The binder covers a patch of strands, loops and a short stretch of helix on a DUF1905 domain-containing protein from Actinomycetes, where nonpolar side chains lie among charged and polar ones. All structures and outcomes described here are computed predictions, not experimental measurements.

The target sequence is: MDAVHMRRLASRPGGDQMPAQPQPLDHTFTAPIGVDVKGETWSCVAMPDSVEFFGTGRSVKVAATIDGQPITAAFMPTGAGGHMLSINAALRKRLGKGIGDEVTVHIEQRLS

The starting design is an antibody Fv: VH: QVQLVQSGAEVKKPGSSVKVSCKASGYTFTSYAISWVRQAPGQGLEWMGRINPRSDTTNYAQKFQGRVTITADKSTSTAYMELSSLRSEDTAVYYCARNDDETGSLFALAYWGQGTTVTVSS VL: QSVLTQPPSASGTPGQRVTISCSGSSSKFGDELVNWYQQLPGTAPKLLIYDNDDRPRGVPDRFSGSKSGTSASLAISGLQSEDEADYYCAAFDISDFVWVFGGGIKLTVL

In silico complex, binder last:
Amino acid sequence: MDAVHMRRLASRPGGDQMPAQPQPLDHTFTAPIGVDVKGETWSCVAMPDSVEFFGTGRSVKVAATIDGQPITAAFMPTGAGGHMLSINAALRKRLGKGIGDEVTVHIEQRLS
Amino acid sequence: QVQLVQSGAEVKKPGSSVKVSCKASGYTFTSYAISWVRQAPGQGLEWMGRINPRSDTTNYAQKFQGRVTITADKSTSTAYMELSSLRSEDTAVYYCARNDDETGSLFALAYWGQGTTVTVSS
Amino acid sequence: QSVLTQPPSASGTPGQRVTISCSGSSSKFGDELVNWYQQLPGTAPKLLIYDNDDRPRGVPDRFSGSKSGTSASLAISGLQSEDEADYYCAAFDISDFVWVFGGGIKLTVL
Repeated sequence: MDAVHMRRLASRPGGDQMPAQPQPLDHTFTAPIGVDVKGETWSCVAMPDSVEFFGTGRSVKVAATIDGQPITAAFMPTGAGGHMLSINAALRKRLGKGIGDEVTVHIEQRLS
Repeated sequence: QVQLVQSGAEVKKPGSSVKVSCKASGYTFTSYAISWVRQAPGQGLEWMGRINPRSDTTNYAQKFQGRVTITADKSTSTAYMELSSLRSEDTAVYYCARNDDETGSLFALAYWGQGTTVTVSS
Repeated sequence: QSVLTQPPSASGTPGQRVTISCSGSSSKFGDELVNWYQQLPGTAPKLLIYDNDDRPRGVPDRFSGSKSGTSASLAISGLQSEDEADYYCAAFDISDFVWVFGGGIKLTVL
């Protein structure tokens, strides 16, 4: 609903440099844990339409929550035109979740 | 606490093979990949490959394809790297390394073994 | 092809700030996260900076990282004699599934 506008564009010449200060966001998505890369399934979540959302294919650092648990982490390029976010072992243990389980990601700030 | 303890130094002749072990402790062995990195005398770090001990999936740097075999034994929490057809250029310190769980980064190598010196000489 | 280039050496005096550079020859490097490793003489490498600018627990805040485009930097403020070491940048190329290390830079503290 609210992310409908697209678009602005990475209309900035000079590419993907971000401001020195964090940019507030309020974006939520759900995704299953499990991203296939190079013949292996990784304990990551893929972000739908992430290149359009961030305006870049480069890595993006965020402050977020995963099922309400606060994290600071990077959205990494997948090599196929999108981003993935790692759900590390400690967090998986706290959530009682693994590959195949769905998590809710709430992005609160873009840090870079 | 995470520890990676490697086997002792080896002296090898050209044309032979070497197999270095890396025994892991202080964490769930099957939850993290183990990488192997080498360093020739006076030279930089060179990544050789990795294994995911849960799936036995391996990835090797192209330079070592066909000469390196990385394996894992879940029952002993030990990874192995075997390098065949040794040449004098393979004289190096060989390290095993694992990701840092605290960072959430799949790709940071935060825990390193002490290194294993392999000397290849006639 | 992606190659990480570092100057072979750098030097500083105690208390100074030094900056160690790392540059990639490929646009892929612009997409990748950069890690930094410190290697003291006779020891295994130690992770110093990950994901461009984050520090592991136990690494002093006088070490800082940054990345802009195809260039990454490690800054060391308040230089100390124990900072004399080799420093490596590294990036993980997820499309080829390979770590790429820079050639390393020997930092001498005079």

Binder residues carry the prefix H: (heavy chain) or L: (light chain), and unprefixed residues belong to the target. Numbering is sequential along each chain.

At the start, H:Leu106, H:Phe107 and L:Phe97 gather around Trp42, while L:Leu33 and H:Phe107 cover Met76. Salt bridges join H:Arg50 to Glu40, L:Asp31 to Arg58, and L:Asp53 and L:Asp54 to Lys61.

The H:N52H variant is predicted to bind on par with the starting design. In CDR-H2, H:Asn52 lies against Glu40 and hydrogen-bonds to it, whereas histidine keeps only the packing. Elsewhere, H:Glu102 gains a backbone hydrogen bond to Asn88 and H:Tyr32 leaves Ala89. The bond to Glu40 seems either dispensable or compensated, and the mutation is not kept.

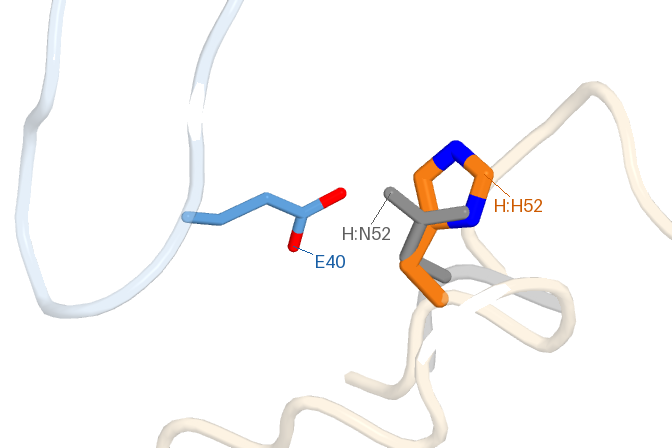
H:N52H beside Glu40, with the old side chain in gray, the new one in orange and the target residue in blue. Throughout, dashed lines are the polar contacts of just the one model drawn; some don't hold up in repeat predictions, and the text doesn't count them.

With H:R54K, the binder is expected to hold the target much as before. Neither basic side chain makes lasting contact with the target from this CDR-H2 position, which probably explains the indifference. Arginine stays.

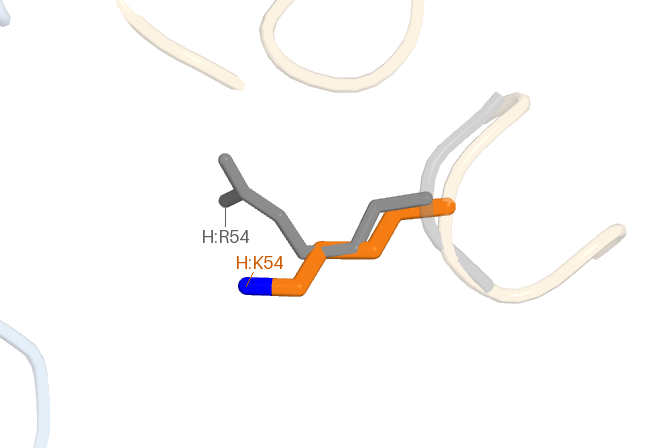
H:R54K, with no target residue near enough to draw.

The next design tests H:D56G, and it is modelled to bind about as tightly as the start. This CDR-H2 residue does not engage the target before or after, so its negative charge appears to matter little. The mutation is set aside.

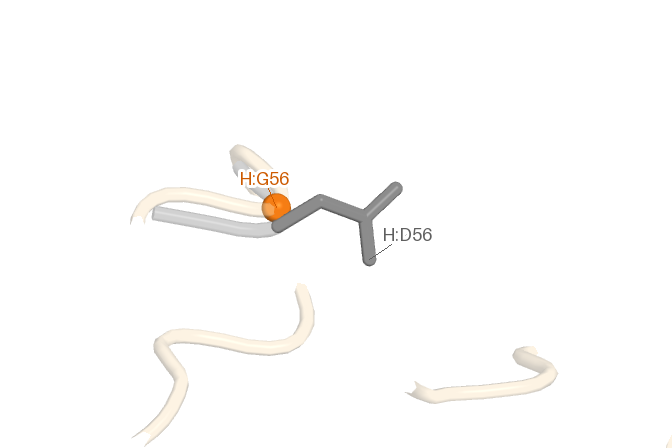
H:D56G, with no target residue in range.

The H:T57V variant is predicted to show binding similar to that of the start. Threonine and valine have nearly the same branched shape, and each rests against Glu40 from CDR-H2. The hydroxyl seems unnecessary in this setting, but its removal brings no gain and the starting design stands.

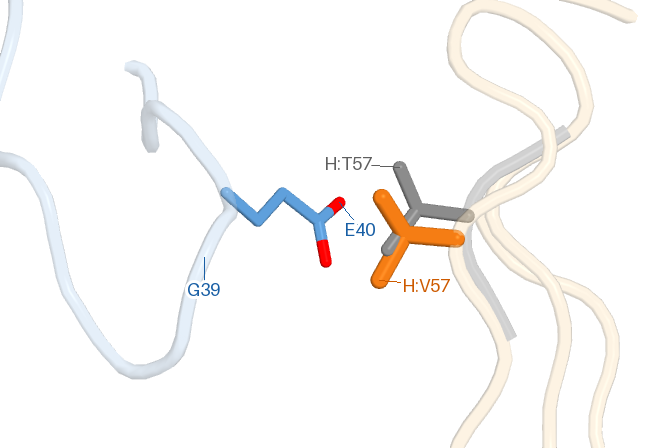
H:T57V beside Gly39 and Glu40.

With L:I94S, computed binding stays about the same. In CDR-L3, isoleucine lies against Val37 and Thr78, while the smaller serine only grazes Pro77, Thr78 and Gly79. L:Ser95 loses its backbone hydrogen bond to Lys38, but L:Asp31 gains backbone hydrogen bonding to Ser59, which may offset the losses. Isoleucine is retained.

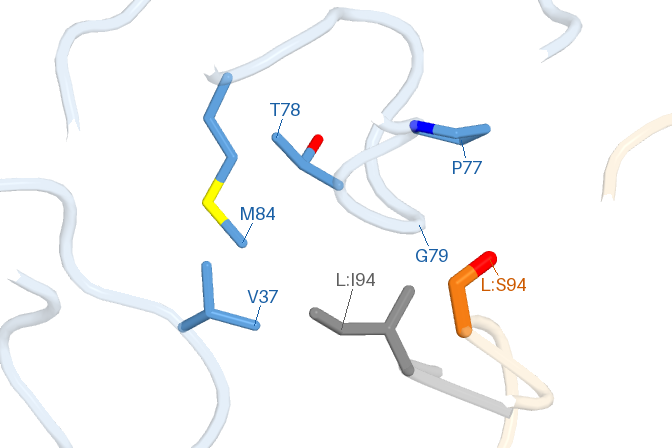
L:I94S with Val37, Pro77, Thr78, Gly79 and Met84.

The mutation under evaluation is L:E32L, and it yields a tighter predicted binder than the start. In CDR-L1, glutamate has no persistent target contact, and leucine merely brushes Ser59. Nearby, however, the main chains of L:Gly30 and Ser59 now hydrogen-bond. H:Asp101 trades its backbone bond to Asn88 for packing there and a salt bridge to Arg92, while H:Tyr32 leaves Ala89 and H:Arg50 leaves Trp42. The benefit is plausibly indirect, with a nonpolar residue helping this acidic loop settle against the target. L:E32L is carried forward.

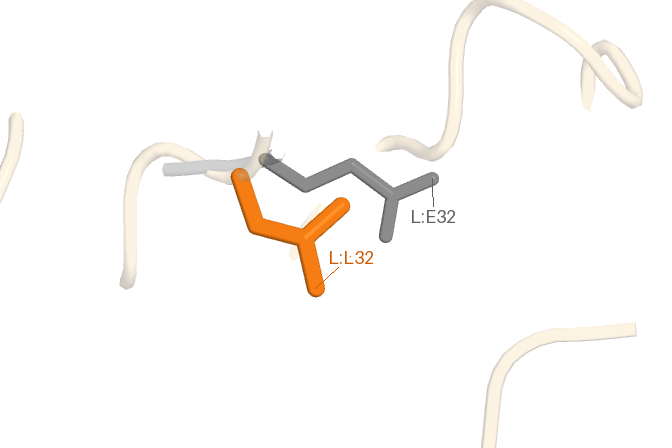
L:E32L, with no target residue close enough to show.

The L:L32S variant is expected to bind more weakly than the best design so far. Serine skims Ser59 just as leucine does, but L:Gly30 loses its hydrogen bonds to that residue. Since leucine outperforms both glutamate and serine, its advantage may lie in nonpolar bulk rather than in charge removal alone. Leucine remains.

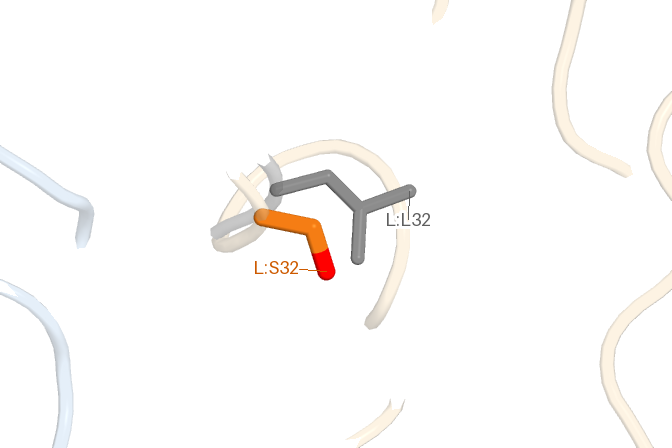
L:L32S, shown without target residues.

With L:F97W, the binder is predicted to hold the target less avidly. In CDR-L3, phenylalanine contacts Lys38 and Trp42, and the larger indole also reaches Val37. Other contacts appear, including a salt bridge from L:Asp31 to Arg58, but L:Gly30 loses its bonds to Ser59 and L:Asp31 comes off Pro77. The bigger ring may shift the fit at the expense of CDR-L1, and it is not adopted.

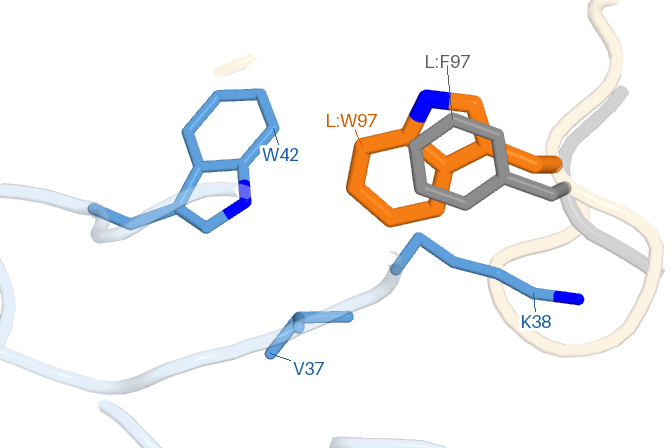
L:F97W with Val37, Lys38 and Trp42.

The next design carries L:G30R, and it is modelled as a far looser binder than the best design so far. Glycine hydrogen-bonds to Ser59 through its backbone. Arginine gives up this bonding and lies against Arg58, bringing positive charges together. Repulsion may add to the cost of placing a side chain here, and a new backbone bond from L:Asp31 to Ser59 does not rescue the design. Glycine is kept.

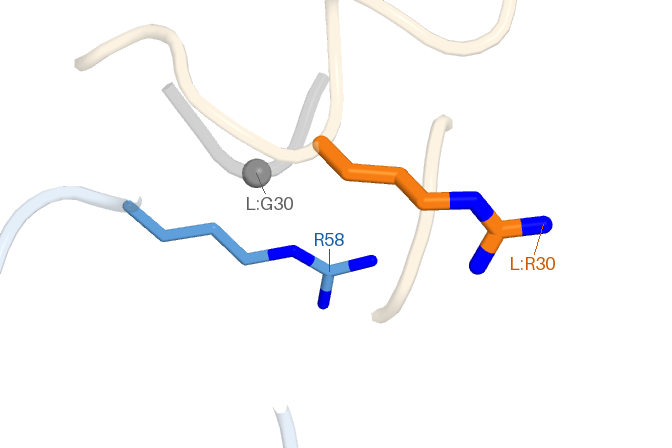
L:G30R beside Arg58.

The H:T103S variant is predicted to bind more strongly than the best design so far. This CDR-H3 mutation removes a methyl group and preserves the hydroxyl. Both residues touch Asn88 only lightly and no other contact changes, so the contacts do not explain the gain. H:T103S is carried forward alongside L:E32L.

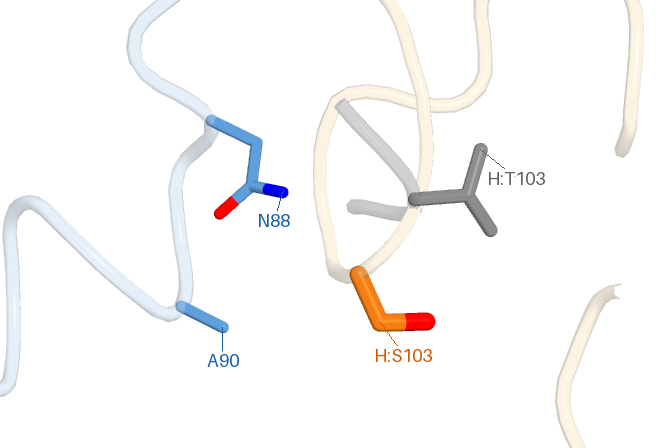
H:T103S with Asn88 and Ala90.

With H:S105L, the binder is expected to bind less avidly than the best design so far. Neither residue steadily engages the target from this CDR-H3 position. Val37 exchanges L:Ile94 for L:Phe97 as its partner, and H:Thr57 settles against Glu40. These shifts offer no clear cause, although the added bulk may disturb the loop just before H:Leu106 and H:Phe107. Serine stays.

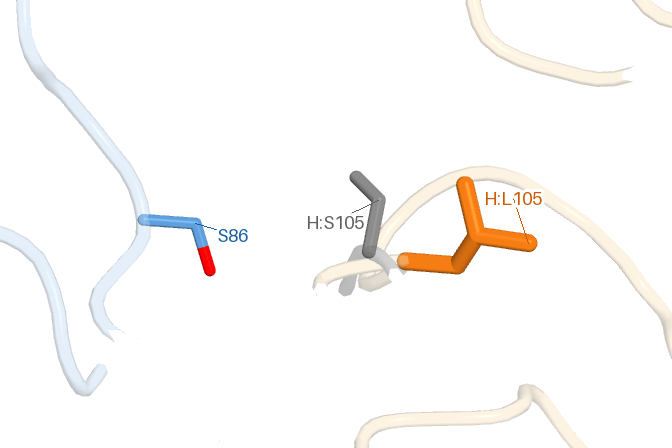
H:S105L near Ser86.

H:T57V is evaluated again, now in the best design so far, and the result is a looser predicted binder. Threonine here only grazes Gly39 and Glu40, whereas valine sits against Glu40. Meanwhile H:Phe107 loses contact with Met84, and L:Phe92 with Trp42. This lost aromatic packing may explain why a previously neutral mutation now carries a cost. Threonine is retained.

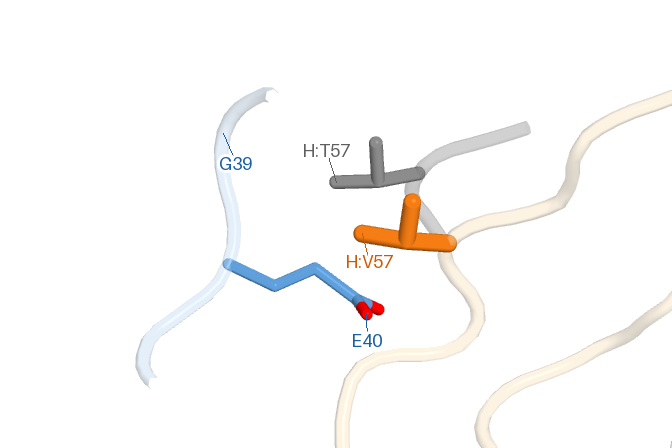
H:T57V with Gly39 and Glu40.

The L:I94P variant is computed to bind on par with the best design so far. Proline keeps isoleucine's contacts with Met76 and Thr78 and exchanges Val37 for Gly79. L:Gly30 loses its bonds to Ser59, but L:Asp31 pairs with the Ser59 main chain and leans on Arg58, and H:Leu106 reaches Ser86. The changes seem to balance, and proline is not adopted.

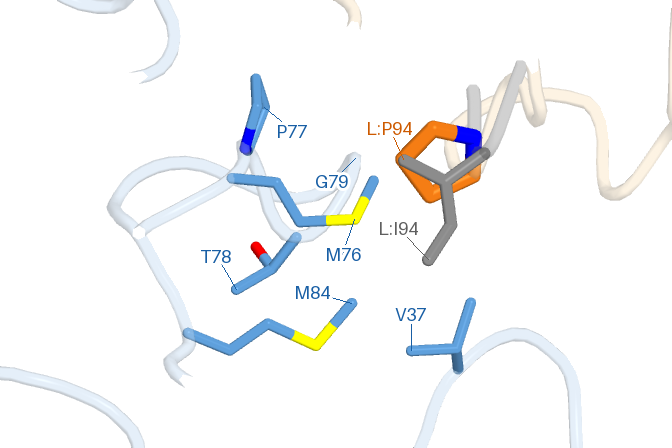
L:I94P with Val37, Met76, Pro77, Thr78, Gly79 and Met84.

With L:L33I, the binder is predicted to bind far less avidly. Leucine in CDR-L1 spans Ser59, Ala74 and Met76, but isoleucine reaches only Met76. The main-chain bond between L:Gly30 and Ser59 also disappears, as does the contact of H:Phe107 with Met84. Because the residues are isomers, the likely cause is shape, with branching next to the backbone fitting poorly here. Leucine is kept.

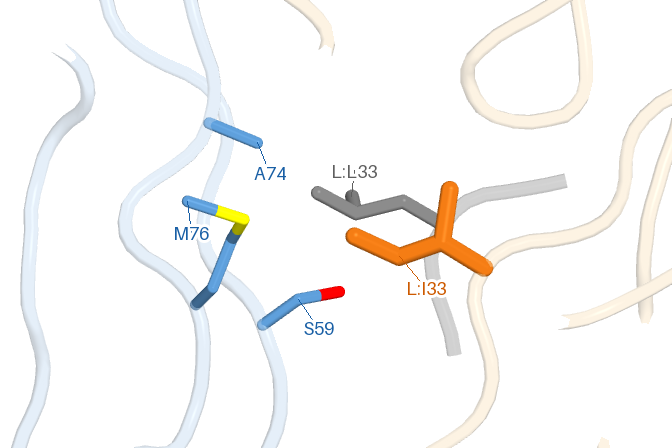
L:L33I with Ser59, Ala74 and Met76.

The next design tests L:G30S, and it is modelled as a far looser binder than the best design so far. Serine rests against Arg58 and forfeits glycine's bonds to Ser59. H:Leu106 gains contact with Ser86, while H:Phe107 leaves Met84. Since a small neutral residue also fares badly, repulsion alone is unlikely to explain the arginine result, and the loop probably needs glycine's compactness or backbone freedom. The mutation is discarded.

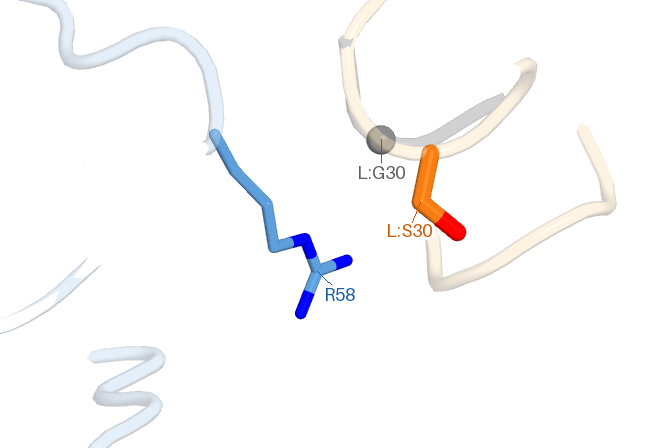
L:G30S beside Arg58.

The best design overall combines L:E32L and H:T103S. It is predicted to bind far better than the start, with moderate confidence in the modelled interface.

Its sequence is: VH: QVQLVQSGAEVKKPGSSVKVSCKASGYTFTSYAISWVRQAPGQGLEWMGRINPRSDTTNYAQKFQGRVTITADKSTSTAYMELSSLRSEDTAVYYCARNDDESGSLFALAYWGQGTTVTVSS VL: QSVLTQPPSASGTPGQRVTISCSGSSSKFGDLLVNWYQQLPGTAPKLLIYDNDDRPRGVPDRFSGSKSGTSASLAISGLQSEDEADYYCAAFDISDFVWVFGGGIKLTVL

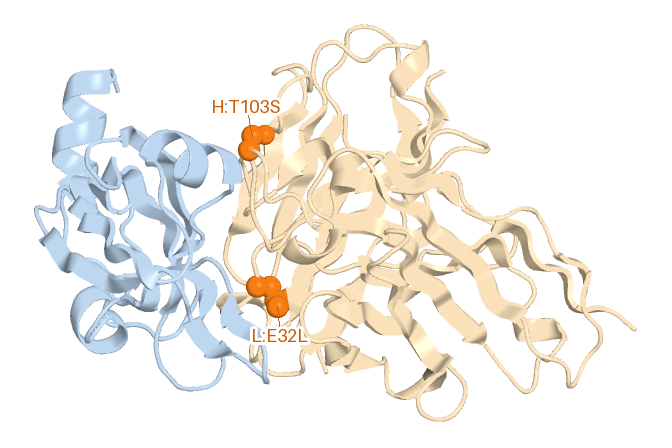
The whole final complex, with the target in pale blue, the binder in pale orange and the side chains that differ from the start as orange spheres.

Against this target, the predictions favor nonpolar cover for Trp42 and Met76, supplied by H:Leu106, H:Phe107, L:Leu33, L:Phe92, L:Ile94 and L:Phe97. Complementary charges, not themselves mutated, surround this cover: H:Arg50 meets Glu40, H:Asp101 meets Arg92, and L:Asp53 and L:Asp54 meet Lys61. CDR-L1 appears the most demanding loop, preferring glycine at L:30 for backbone bonding to Ser59, leucine at L:32, and the particular shape of leucine at L:33. In CDR-H3, a small serine is favored at H:103 and H:105. Positions H:52, H:54, H:56 and L:94 tolerate the replacements tried without benefit. The predictions argue most strongly against a side chain at L:30 or isoleucine at L:33, and also against serine at L:32, tryptophan at L:97, leucine at H:105 and, in the improved design, valine at H:57.